Antibody Fv variants against Drosophila Gyc89Da

The binder covered a mostly helical surface of soluble guanylate cyclase 89Da (Gyc89Da) from Drosophila melanogaster, where charged and hydrophobic side chains lay beside a short loop. All structures and binding changes described here were predictions of a computational model, not experimental observations.

Target sequence: MYGMLYESVQHYVQEEYGVDIWRKVCHIIDCKHNSFKTHQIYPDKLMPDIAEALSACTGESFDFCMNFFGRCFVRFFSNFGYDKMIRSTGRYFCDFLQSIDNIHLIMRFTYPKMKSPSMQLTNMDDNGAVILYRSSRTGMSKYLIGQMTEVAREFYGLEIKAYVIESQNDISGGTAGPIKLTDGPLTVIVKYRLDFD

Starting Fv: VH: EVQLVESGGGLVQPGGSLRLSCAASGFTFSSYWMHWLRQVPGKGPVWVSRIYSSGKRTGYADSVRGRFTISRDNANNTLFLQMNSLRADDTALYFCARTYKRHWYFDYWGQGTPVTVSS VL: EIVLTQSPVTLSVSPGERVTLSCRASQSVDSVLAWYQQKLGQGPRLLIYKASTRATDIPARFSGSGSETEFTLTISSLQSEDFAVYYCFQYDFSPYTFGQGTKLEIK

Structure prediction before any mutation:
């Protein structure tokens, strides 16, 4: 993942829990970086490792920490002027949902090594929407839910409930033990329901 | 003067319920994280629950999760602990305590209210 | 869970003496340790946080030291009001835990 994601985590963990908590997290994960570089690639494993360390320090659940990190990215993205790009997708939250794959394509001009999921709006009505998510990454459902919930709230004034209704090849829940990977090619397929308020 | 005054303790049968209250004064209640702790005589205190400043975020010890509910009323400077499905090992002196946010240690405690769970 | 073991369990001393209380952690807690005083019928009182920083209005006779797994609380000249139970408390890793206490009593 690009360092911009980890910069958002560092910034908002320090704001929410304090600088001393972030120092402890870095000690636990043996992080030698004083700061993350926005355009540098860091291991994907670092995100759940930070979540596990933050959980150990604060007593927040792993799932809460991952959700929080998803929200951190959205807050960080909007604070540096990217709000215009999101709003240019249309007036309504569903316009944004239909445009996510196009947004990722545009972002590859700045972040050419970005590996984004496929996110397809498959159904919508007055009460909600269904998103079909495809990725090579496992264990990201709570992070994605945090992102979608925060975009709806911050950019559209909409309170939503997002949850998984179907999943294939994904690892979900807390990390009480080691994460197991399948032996074959892995495509994570998750169907999200978004209930609008 | 900072004051934290617990009330609502008493004798209850196993499986019963109690609601504890903590009246706060002498500080800006809404700027502080609040906690419940409990203590069995002859032992150190044990953390039970935490509630963040707005009341929207909470944390629980594993031994009470699903049975106890912490809440706060910032308008009336009051902290609550709803205790359901009480067990004999919940018997203790219960304290409320405050934390200035992000500090993670307790800087002021109440006097405690006793809870006894026995048949 | 991090276990804090205090020693001695009970200490009988006279006013005016120098007193040293020990706290040992089952794993490193860096310097993220506090000391509390508790008198009968009262809630705990914060004495020291971050291993060595005195809390507001705590007399200079109280001092804390140590790091990692070994911590001490020192009372340089014991006063009559200092007879109480003393607890160490770690807030480095959840669940945050207290020691079993050291009772300081008059000889």
């Amino acid at each position: 993942m690009y360092g911009m994601l980890y910069e958002s985590v560092q910034h908002y963990v320090q704001e929410e829990y304090g600088v001393d908590i972030w120092r402890k997290v870095c000690h636990i994960i043996d992080c030698k970086h004083n700061s993350f570089k926005t355009h540098q690639i860091y291991p994907d494993k670092l995100m759940p490792d930070i979540a596990e360390a933050l959980s150990a320090c604060t007593g927040e659940s792993f799932d809460f920490c991952m959700n929080f990190f998803g929200r951190c990215f959205v807050r960080f993205f909007s604070n540096f002027g990217y709000d215009k790009m999101i709003r240019s997708t249309g007036r309504y939250f569903c316009d944004f949902l239909q445009s996510i794959d196009n947004i990722h394509l545009i972002m590859r001009f700045t972040y050419p090594k970005m590996k984004s999921p496929s996110m397809q709006l498959t159904n919508m009505d007055d009460n909600g929407a269904v998103i079909l998510y495809r990725s090579s990454r496992t264990g990201m459902s709570k992070y994605l839910i945090g992102q979608m919930t925060e975009v709806a709230r911050e950019f559209y004034g909409l309170e939503i409930k997002a949850y998984v209704i179907e999943s294939q090849n994904d690892i979900s829940g807390g990390t009480a033990g080691p994460i197991k990977l399948t032996d074959g090619p892995l495509t994570v397929i998750v169907k999200y329901r978004l209930d609008f308020d | 003067e900072v004051q934290l005054v617990e009330s609502g303790g008493g004798l209850v049968q196993p499986g019963g319920s109690l609601r504890l209250s903590c009246a706060a004064s002498g500080f800006t209640f809404s700027s502080y994280w609040m906690h419940w702790l409990r203590q069995v005589p002859g032992k150190g205190p044990v953390w039970v629950s935490r509630i963040y400043s707005s009341g929207k975020r909470t944390g629980y010890a594993d031994s009470v999760r699903g049975r106890f509910t912490i809440s706060r009323d910032n308008a009336n400077n009051t902290l609550f602990l709803q205790m359901n499905s009480l067990r004999a090992d919940d018997t203790a002196l219960y304290f409320c305590a405050r934390t200035y946010k992000r500090h993670w240690y307790f800087d002021y405690w109440g006097q405690g209210t006793p809870v006894t769970v026995s048949s | 869970e991090i276990v804090l073991t205090q020693s001695p369990v009970t200490l009988s001393v006279s006013p005016g003496e120098r007193v040293t209380l020990s706290c040992r952690a089952s794993q490193s807690v860096d310097s993220v340790l506090a000391w509390y005083q508790q008198k009968l019928g009262q809630g705990p009182r914060l004495l020291i946080y971050k291993a060595s920083t005195r809390a507001t209005d705590i007399p200079a006779r109280f001092s804390g030291s140590g790091s990692e797994t070994e911590f001490t609380l020192t009372i340089s000249s014991l006063q009559s009001e200092d007879f109480a139970v003393y607890y160490c408390f770690q807030y480095d890793f959840s669940p945050y835990t207290f020691g079993q206490g050291t009772k300081l009593e008059i000889k």

Residues were numbered sequentially along each chain, not by an antibody scheme, with the binder's marked heavy or light. Each variant was made from and compared with the baseline, the best design up to that point. The starting Fv could not be placed reliably on the target, so its contacts were unknown.

1. Heavy Tyr52 to Lys was combined with light Asp30 to Tyr. The pair was predicted to diminish binding and was not kept. This variant had no dependable pose either, so contacts could not explain the loss.

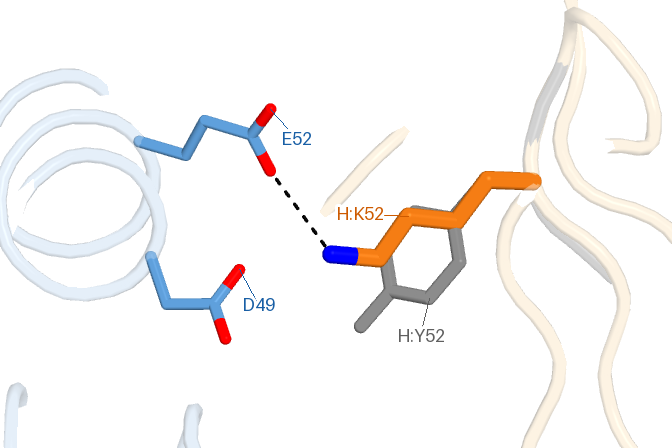
Heavy Tyr52 to Lys near target Asp49 and Glu52, with the old binder laid onto the new pose (old side chain gray, new one orange, target residues blue). Here and below, any dashes link polar atoms that lie close in one sampled model; the description keeps to bonds found in a majority of the models.

2. Heavy Trp104 to Ser and light Ser94 to Arg altered the third CDR loop of each chain. Together they were predicted to destabilize the complex, and the starting Fv remained the baseline. The placement stayed uncertain, and the effect of removing an aromatic ring could not be separated from that of adding a charge.

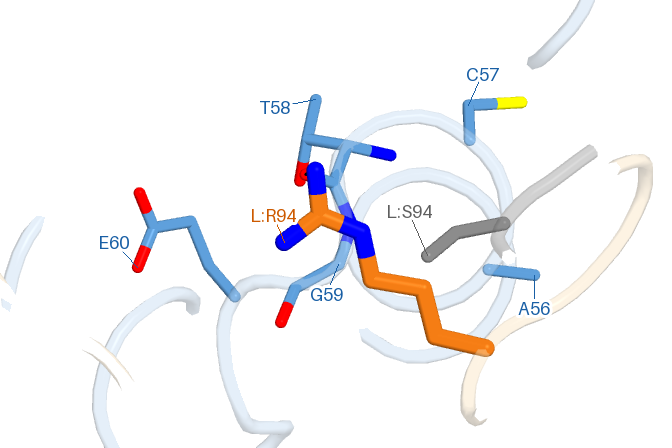
Light Ser94 to Arg, with target residues Ala56 through Glu60.

3. Heavy Arg50 to His came with light Ser94 to Met. These substitutions were predicted to diminish binding and were dropped. Without a trustworthy pose, neither could be singled out as the cause.

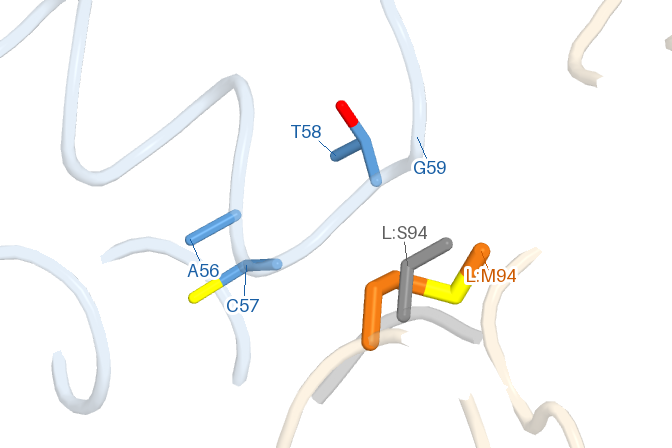
Light Ser94 to Met, with target residues Ala56 through Gly59.

4. Heavy Arg102 to Gly was paired with light Ser94 to Trp. The combination was predicted to stabilize the complex greatly and became the baseline. In the now well-defined pose, heavy Gly102 only grazed target Tyr17 and Gly18. Light Trp94 lay against target Thr58 and Gly59 and formed a main-chain hydrogen bond with the backbone of target Ala56. The broad indole may have covered this loop while glycine relieved crowding, but their separate contributions were unknown.

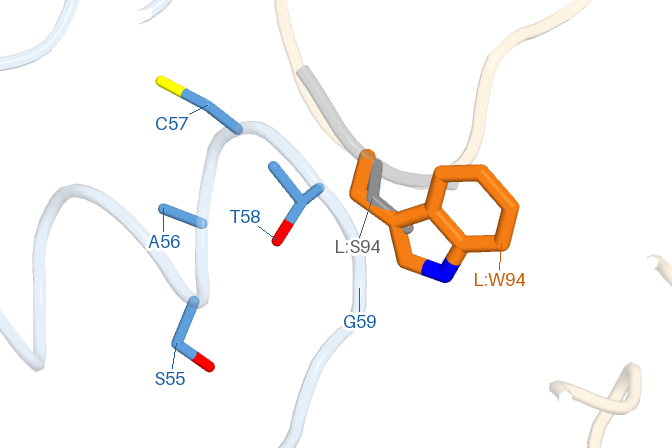
Light Ser94 to Trp, with target residues Ser55 through Gly59.

5. Heavy Lys101 to Asn replaced a CDR-H3 residue that rested against target Glu16 and formed a salt bridge with it. This was predicted to diminish binding sharply, so lysine stayed. The variant could no longer be placed with confidence. The shorter, neutral asparagine probably lacked the reach or charge to engage the glutamate.

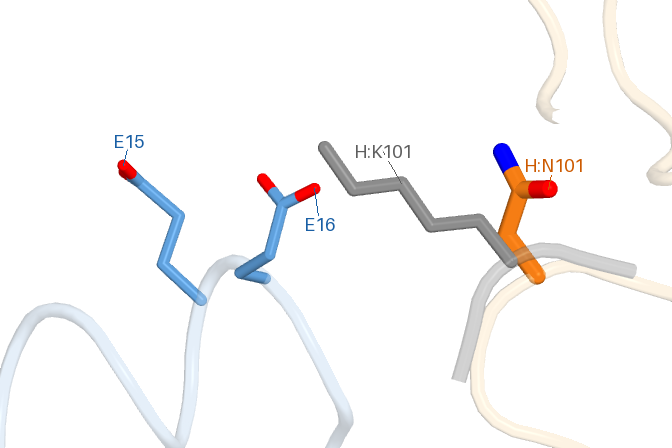
Heavy Lys101 to Asn, near target Glu15 and Glu16.

6. Heavy Arg57 to Gln accompanied heavy Gly102 to Arg. Heavy Arg57 had formed salt bridges with target Glu16 and Glu60 and leaned on target Phe64, while heavy Gly102 had skimmed target Tyr17 and Gly18. The pair was predicted to destabilize the complex severely and was discarded. No reliable pose remained. Lost charge pairing, renewed bulk at heavy position 102, or both could have been responsible.

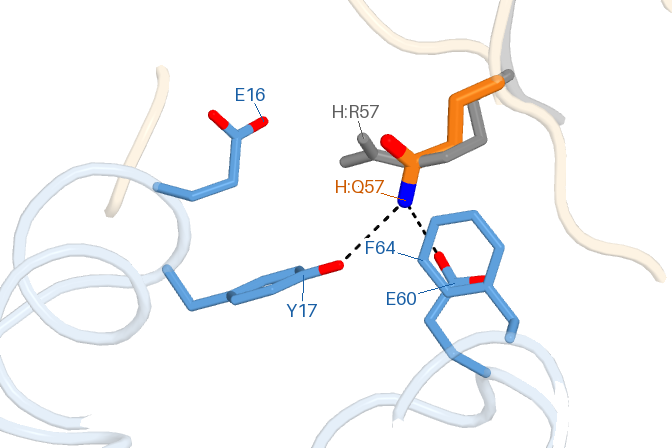
Heavy Arg57 to Gln, with target Glu16, Tyr17, Glu60 and Phe64.

7. Heavy Trp104 to Phe changed a residue that contacted target Tyr17, Ile21 and Thr58 and hydrogen-bonded to the backbone of that tyrosine. The substitution was predicted to diminish binding greatly, and tryptophan was retained. The pose became uncertain. Phenylalanine is smaller and has no ring NH to donate a hydrogen bond, which suggested that aromatic character alone was insufficient here.

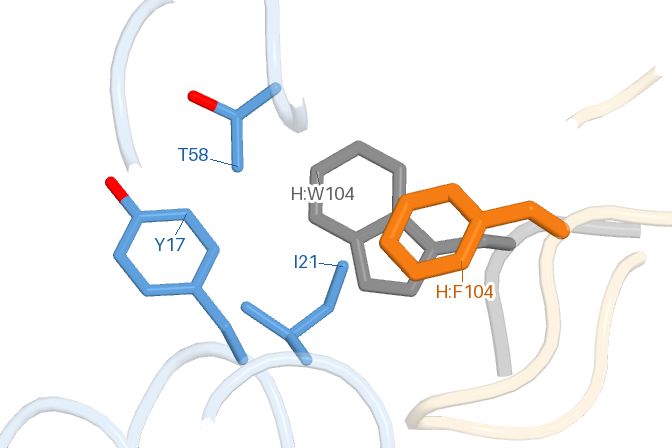
Heavy Trp104 to Phe, with target Tyr17, Ile21 and Thr58.

8. Light Val32 to Trp enlarged a CDR-L1 residue that had only brushed target Lys24. Predicted to boost binding greatly, it joined the baseline. The indole lay against target Asp20 and Lys24, probably covering helix surface beyond the reach of valine. The gain came despite several apparent costs: light Lys50 approached the like-charged target Arg23, heavy Lys101 lost its salt bridge to target Glu16, and light Asp92 lost its salt bridge and backbone hydrogen bond to target Lys24.

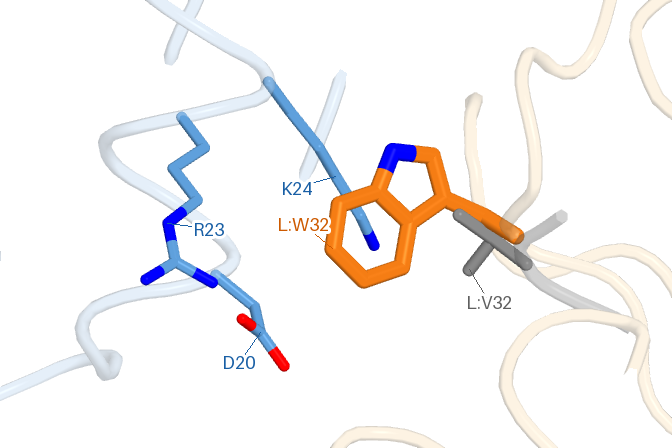
Light Val32 to Trp, with target Asp20, Arg23 and Lys24.

9. Light Tyr91 to Trp replaced a CDR-L3 residue whose backbone hydrogen-bonded to target Lys24. The change was predicted to destabilize the complex and was left out. Tryptophan kept that bond and added packing against target Asp20 and Lys24, while light Trp32, Asp92 and Phe93 also gained contacts. These additions did not explain the loss.

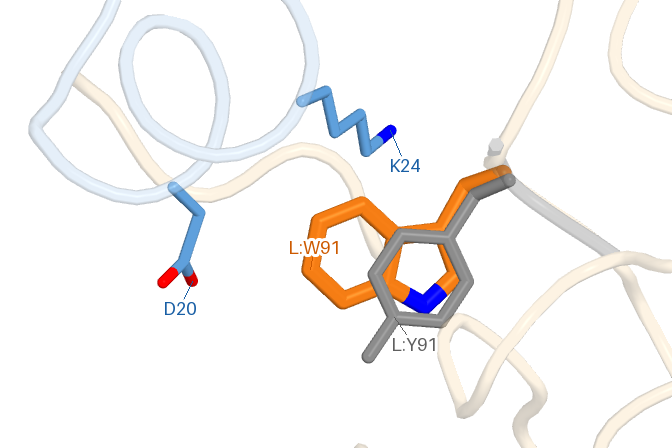
Light Tyr91 to Trp, near target Asp20 and Lys24.

10. Heavy Gly59 to Ser added a side chain at a CDR-H2 position with no consistent target contact. Predicted binding was essentially unchanged, and the baseline stood. Serine just reached target Gly59, and light Tyr96 lost its packing against target Cys57. The side chain may have been too short to find a useful partner.

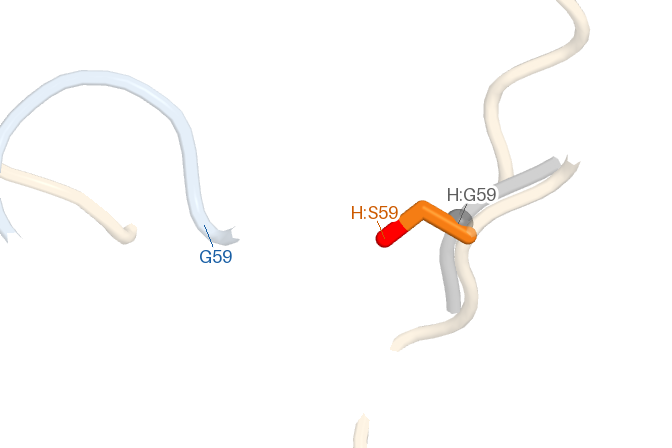
Heavy Gly59 to Ser, near target Gly59.

11. Heavy Gly59 to Asn placed an amide at the same position, where glycine had made no lasting contact. This was predicted to stabilize the complex slightly and was carried forward. Asparagine hydrogen-bonded to target Glu60, plausibly because it extended farther than serine.

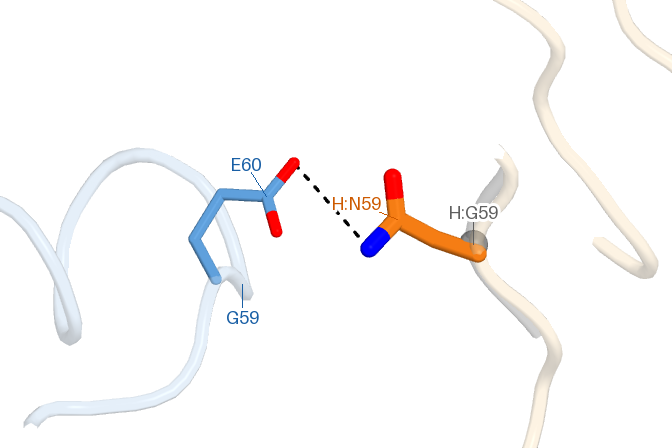
Heavy Gly59 to Asn, near target Gly59 and Glu60.

12. Heavy Arg50 to Tyr replaced a CDR-H2 residue that formed a salt bridge with target Glu60 and a hydrogen bond to the backbone of target Thr58. It was predicted to diminish binding substantially, so arginine stayed. Tyrosine hydrogen-bonded to target Glu60, but heavy Asn59 lost its bond to that residue and light Lys50 lost its salt bridge to target Asp20. New hydrogen bonds elsewhere apparently could not make up for the missing charge pairs.

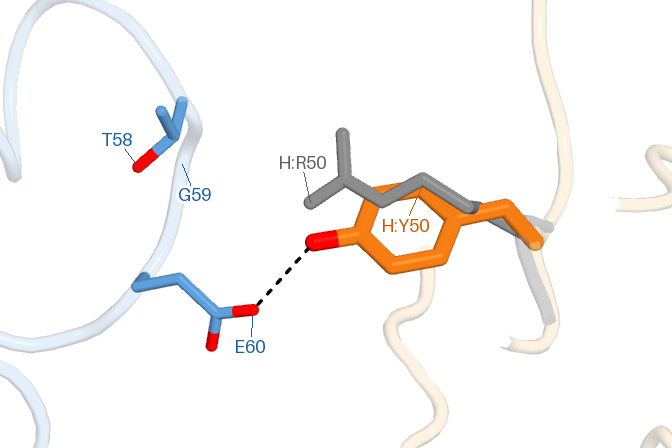
Heavy Arg50 to Tyr, with target Thr58, Gly59 and Glu60.

13. Light Asp92 to Tyr changed a CDR-L3 residue in marginal contact with target Lys24 and Cys57. The complex was predicted to be about as stable as before, and the baseline was kept. Tyrosine lay against target Lys24 and Ile28 and hydrogen-bonded to target His27, while light Asp30 and Phe93 also gained packing. Why these contacts brought no net benefit was unclear.

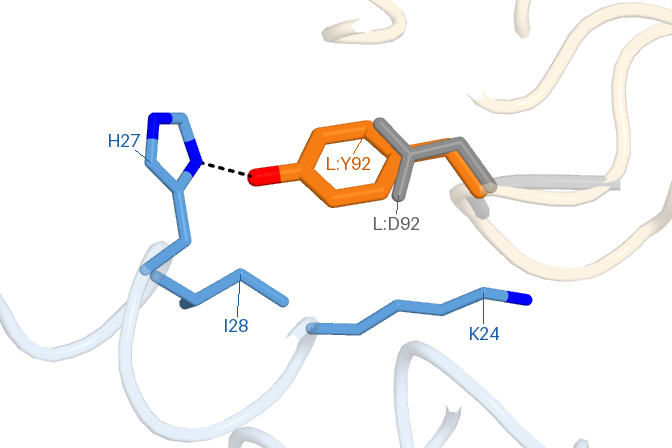
Light Asp92 to Tyr, with target Lys24, His27 and Ile28.

14. Heavy Gly102 to Ile put a branched side chain where glycine had lightly touched target Tyr17 and Gly18. The substitution was predicted to destabilize the complex and was not adopted. Isoleucine rested on target Gly18, but heavy Lys101 lost its packing against target Glu16, and heavy Tyr52 traded packing against target Tyr17 for a hydrogen bond. Added bulk or reduced flexibility may have shifted CDR-H3.

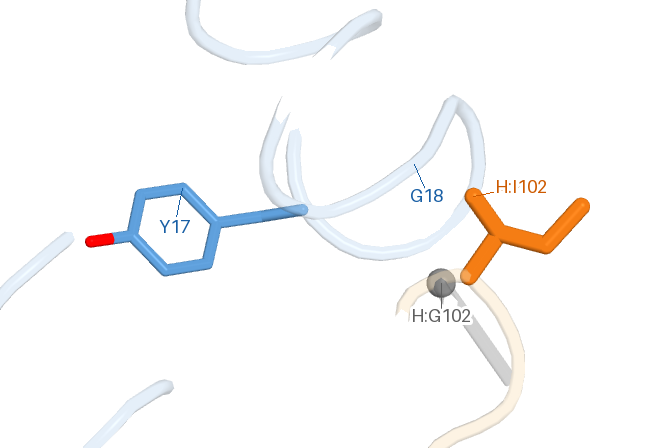
Heavy Gly102 to Ile, near target Tyr17 and Gly18.

The best design overall was variant 11, carrying heavy Gly59 to Asn, heavy Arg102 to Gly, light Val32 to Trp and light Ser94 to Trp. Together these substitutions were predicted to boost binding far beyond that of the starting Fv, with a confidently modelled interface.

Final Fv: VH: EVQLVESGGGLVQPGGSLRLSCAASGFTFSSYWMHWLRQVPGKGPVWVSRIYSSGKRTNYADSVRGRFTISRDNANNTLFLQMNSLRADDTALYFCARTYKGHWYFDYWGQGTPVTVSS VL: EIVLTQSPVTLSVSPGERVTLSCRASQSVDSWLAWYQQKLGQGPRLLIYKASTRATDIPARFSGSGSETEFTLTISSLQSEDFAVYYCFQYDFWPYTFGQGTKLEIK

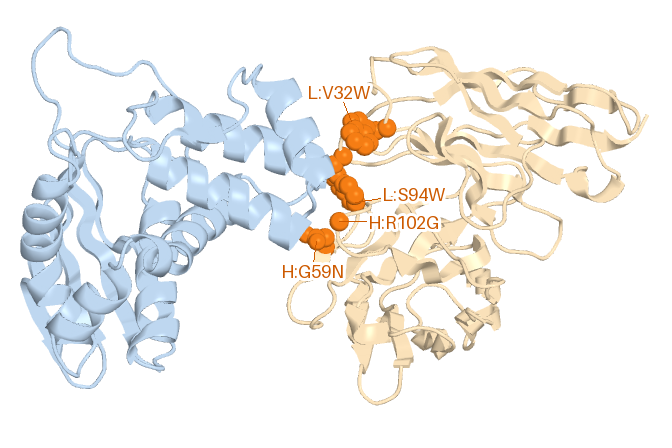
The whole final complex, with the target pale blue, the binder pale orange and the side chains that differ from the start as orange spheres.

Against this target, the predictions favored broad aromatic side chains at particular sites: heavy Trp104 against target Tyr17, Ile21 and Thr58, and light Trp32 across target Asp20 and Lys24. Light Trp94 covered target Thr58 and Gly59, though its benefit was never isolated. They also favored positive charges and hydrogen-bond donors around target Glu60, supplied by heavy Arg50, probably heavy Arg57 and, more modestly, heavy Asn59. The long, basic heavy Lys101 suited target Glu16, even though its salt bridge did not persist, and glycine was preferred beside it at heavy position 102.

The changes to avoid, by these predictions, were shrinking heavy Trp104, putting neutral residues in place of heavy Arg50 or Lys101, and adding bulk at heavy position 102 or light position 91. Extra contacts alone did not ensure better predicted binding, as light positions 91 and 92 showed.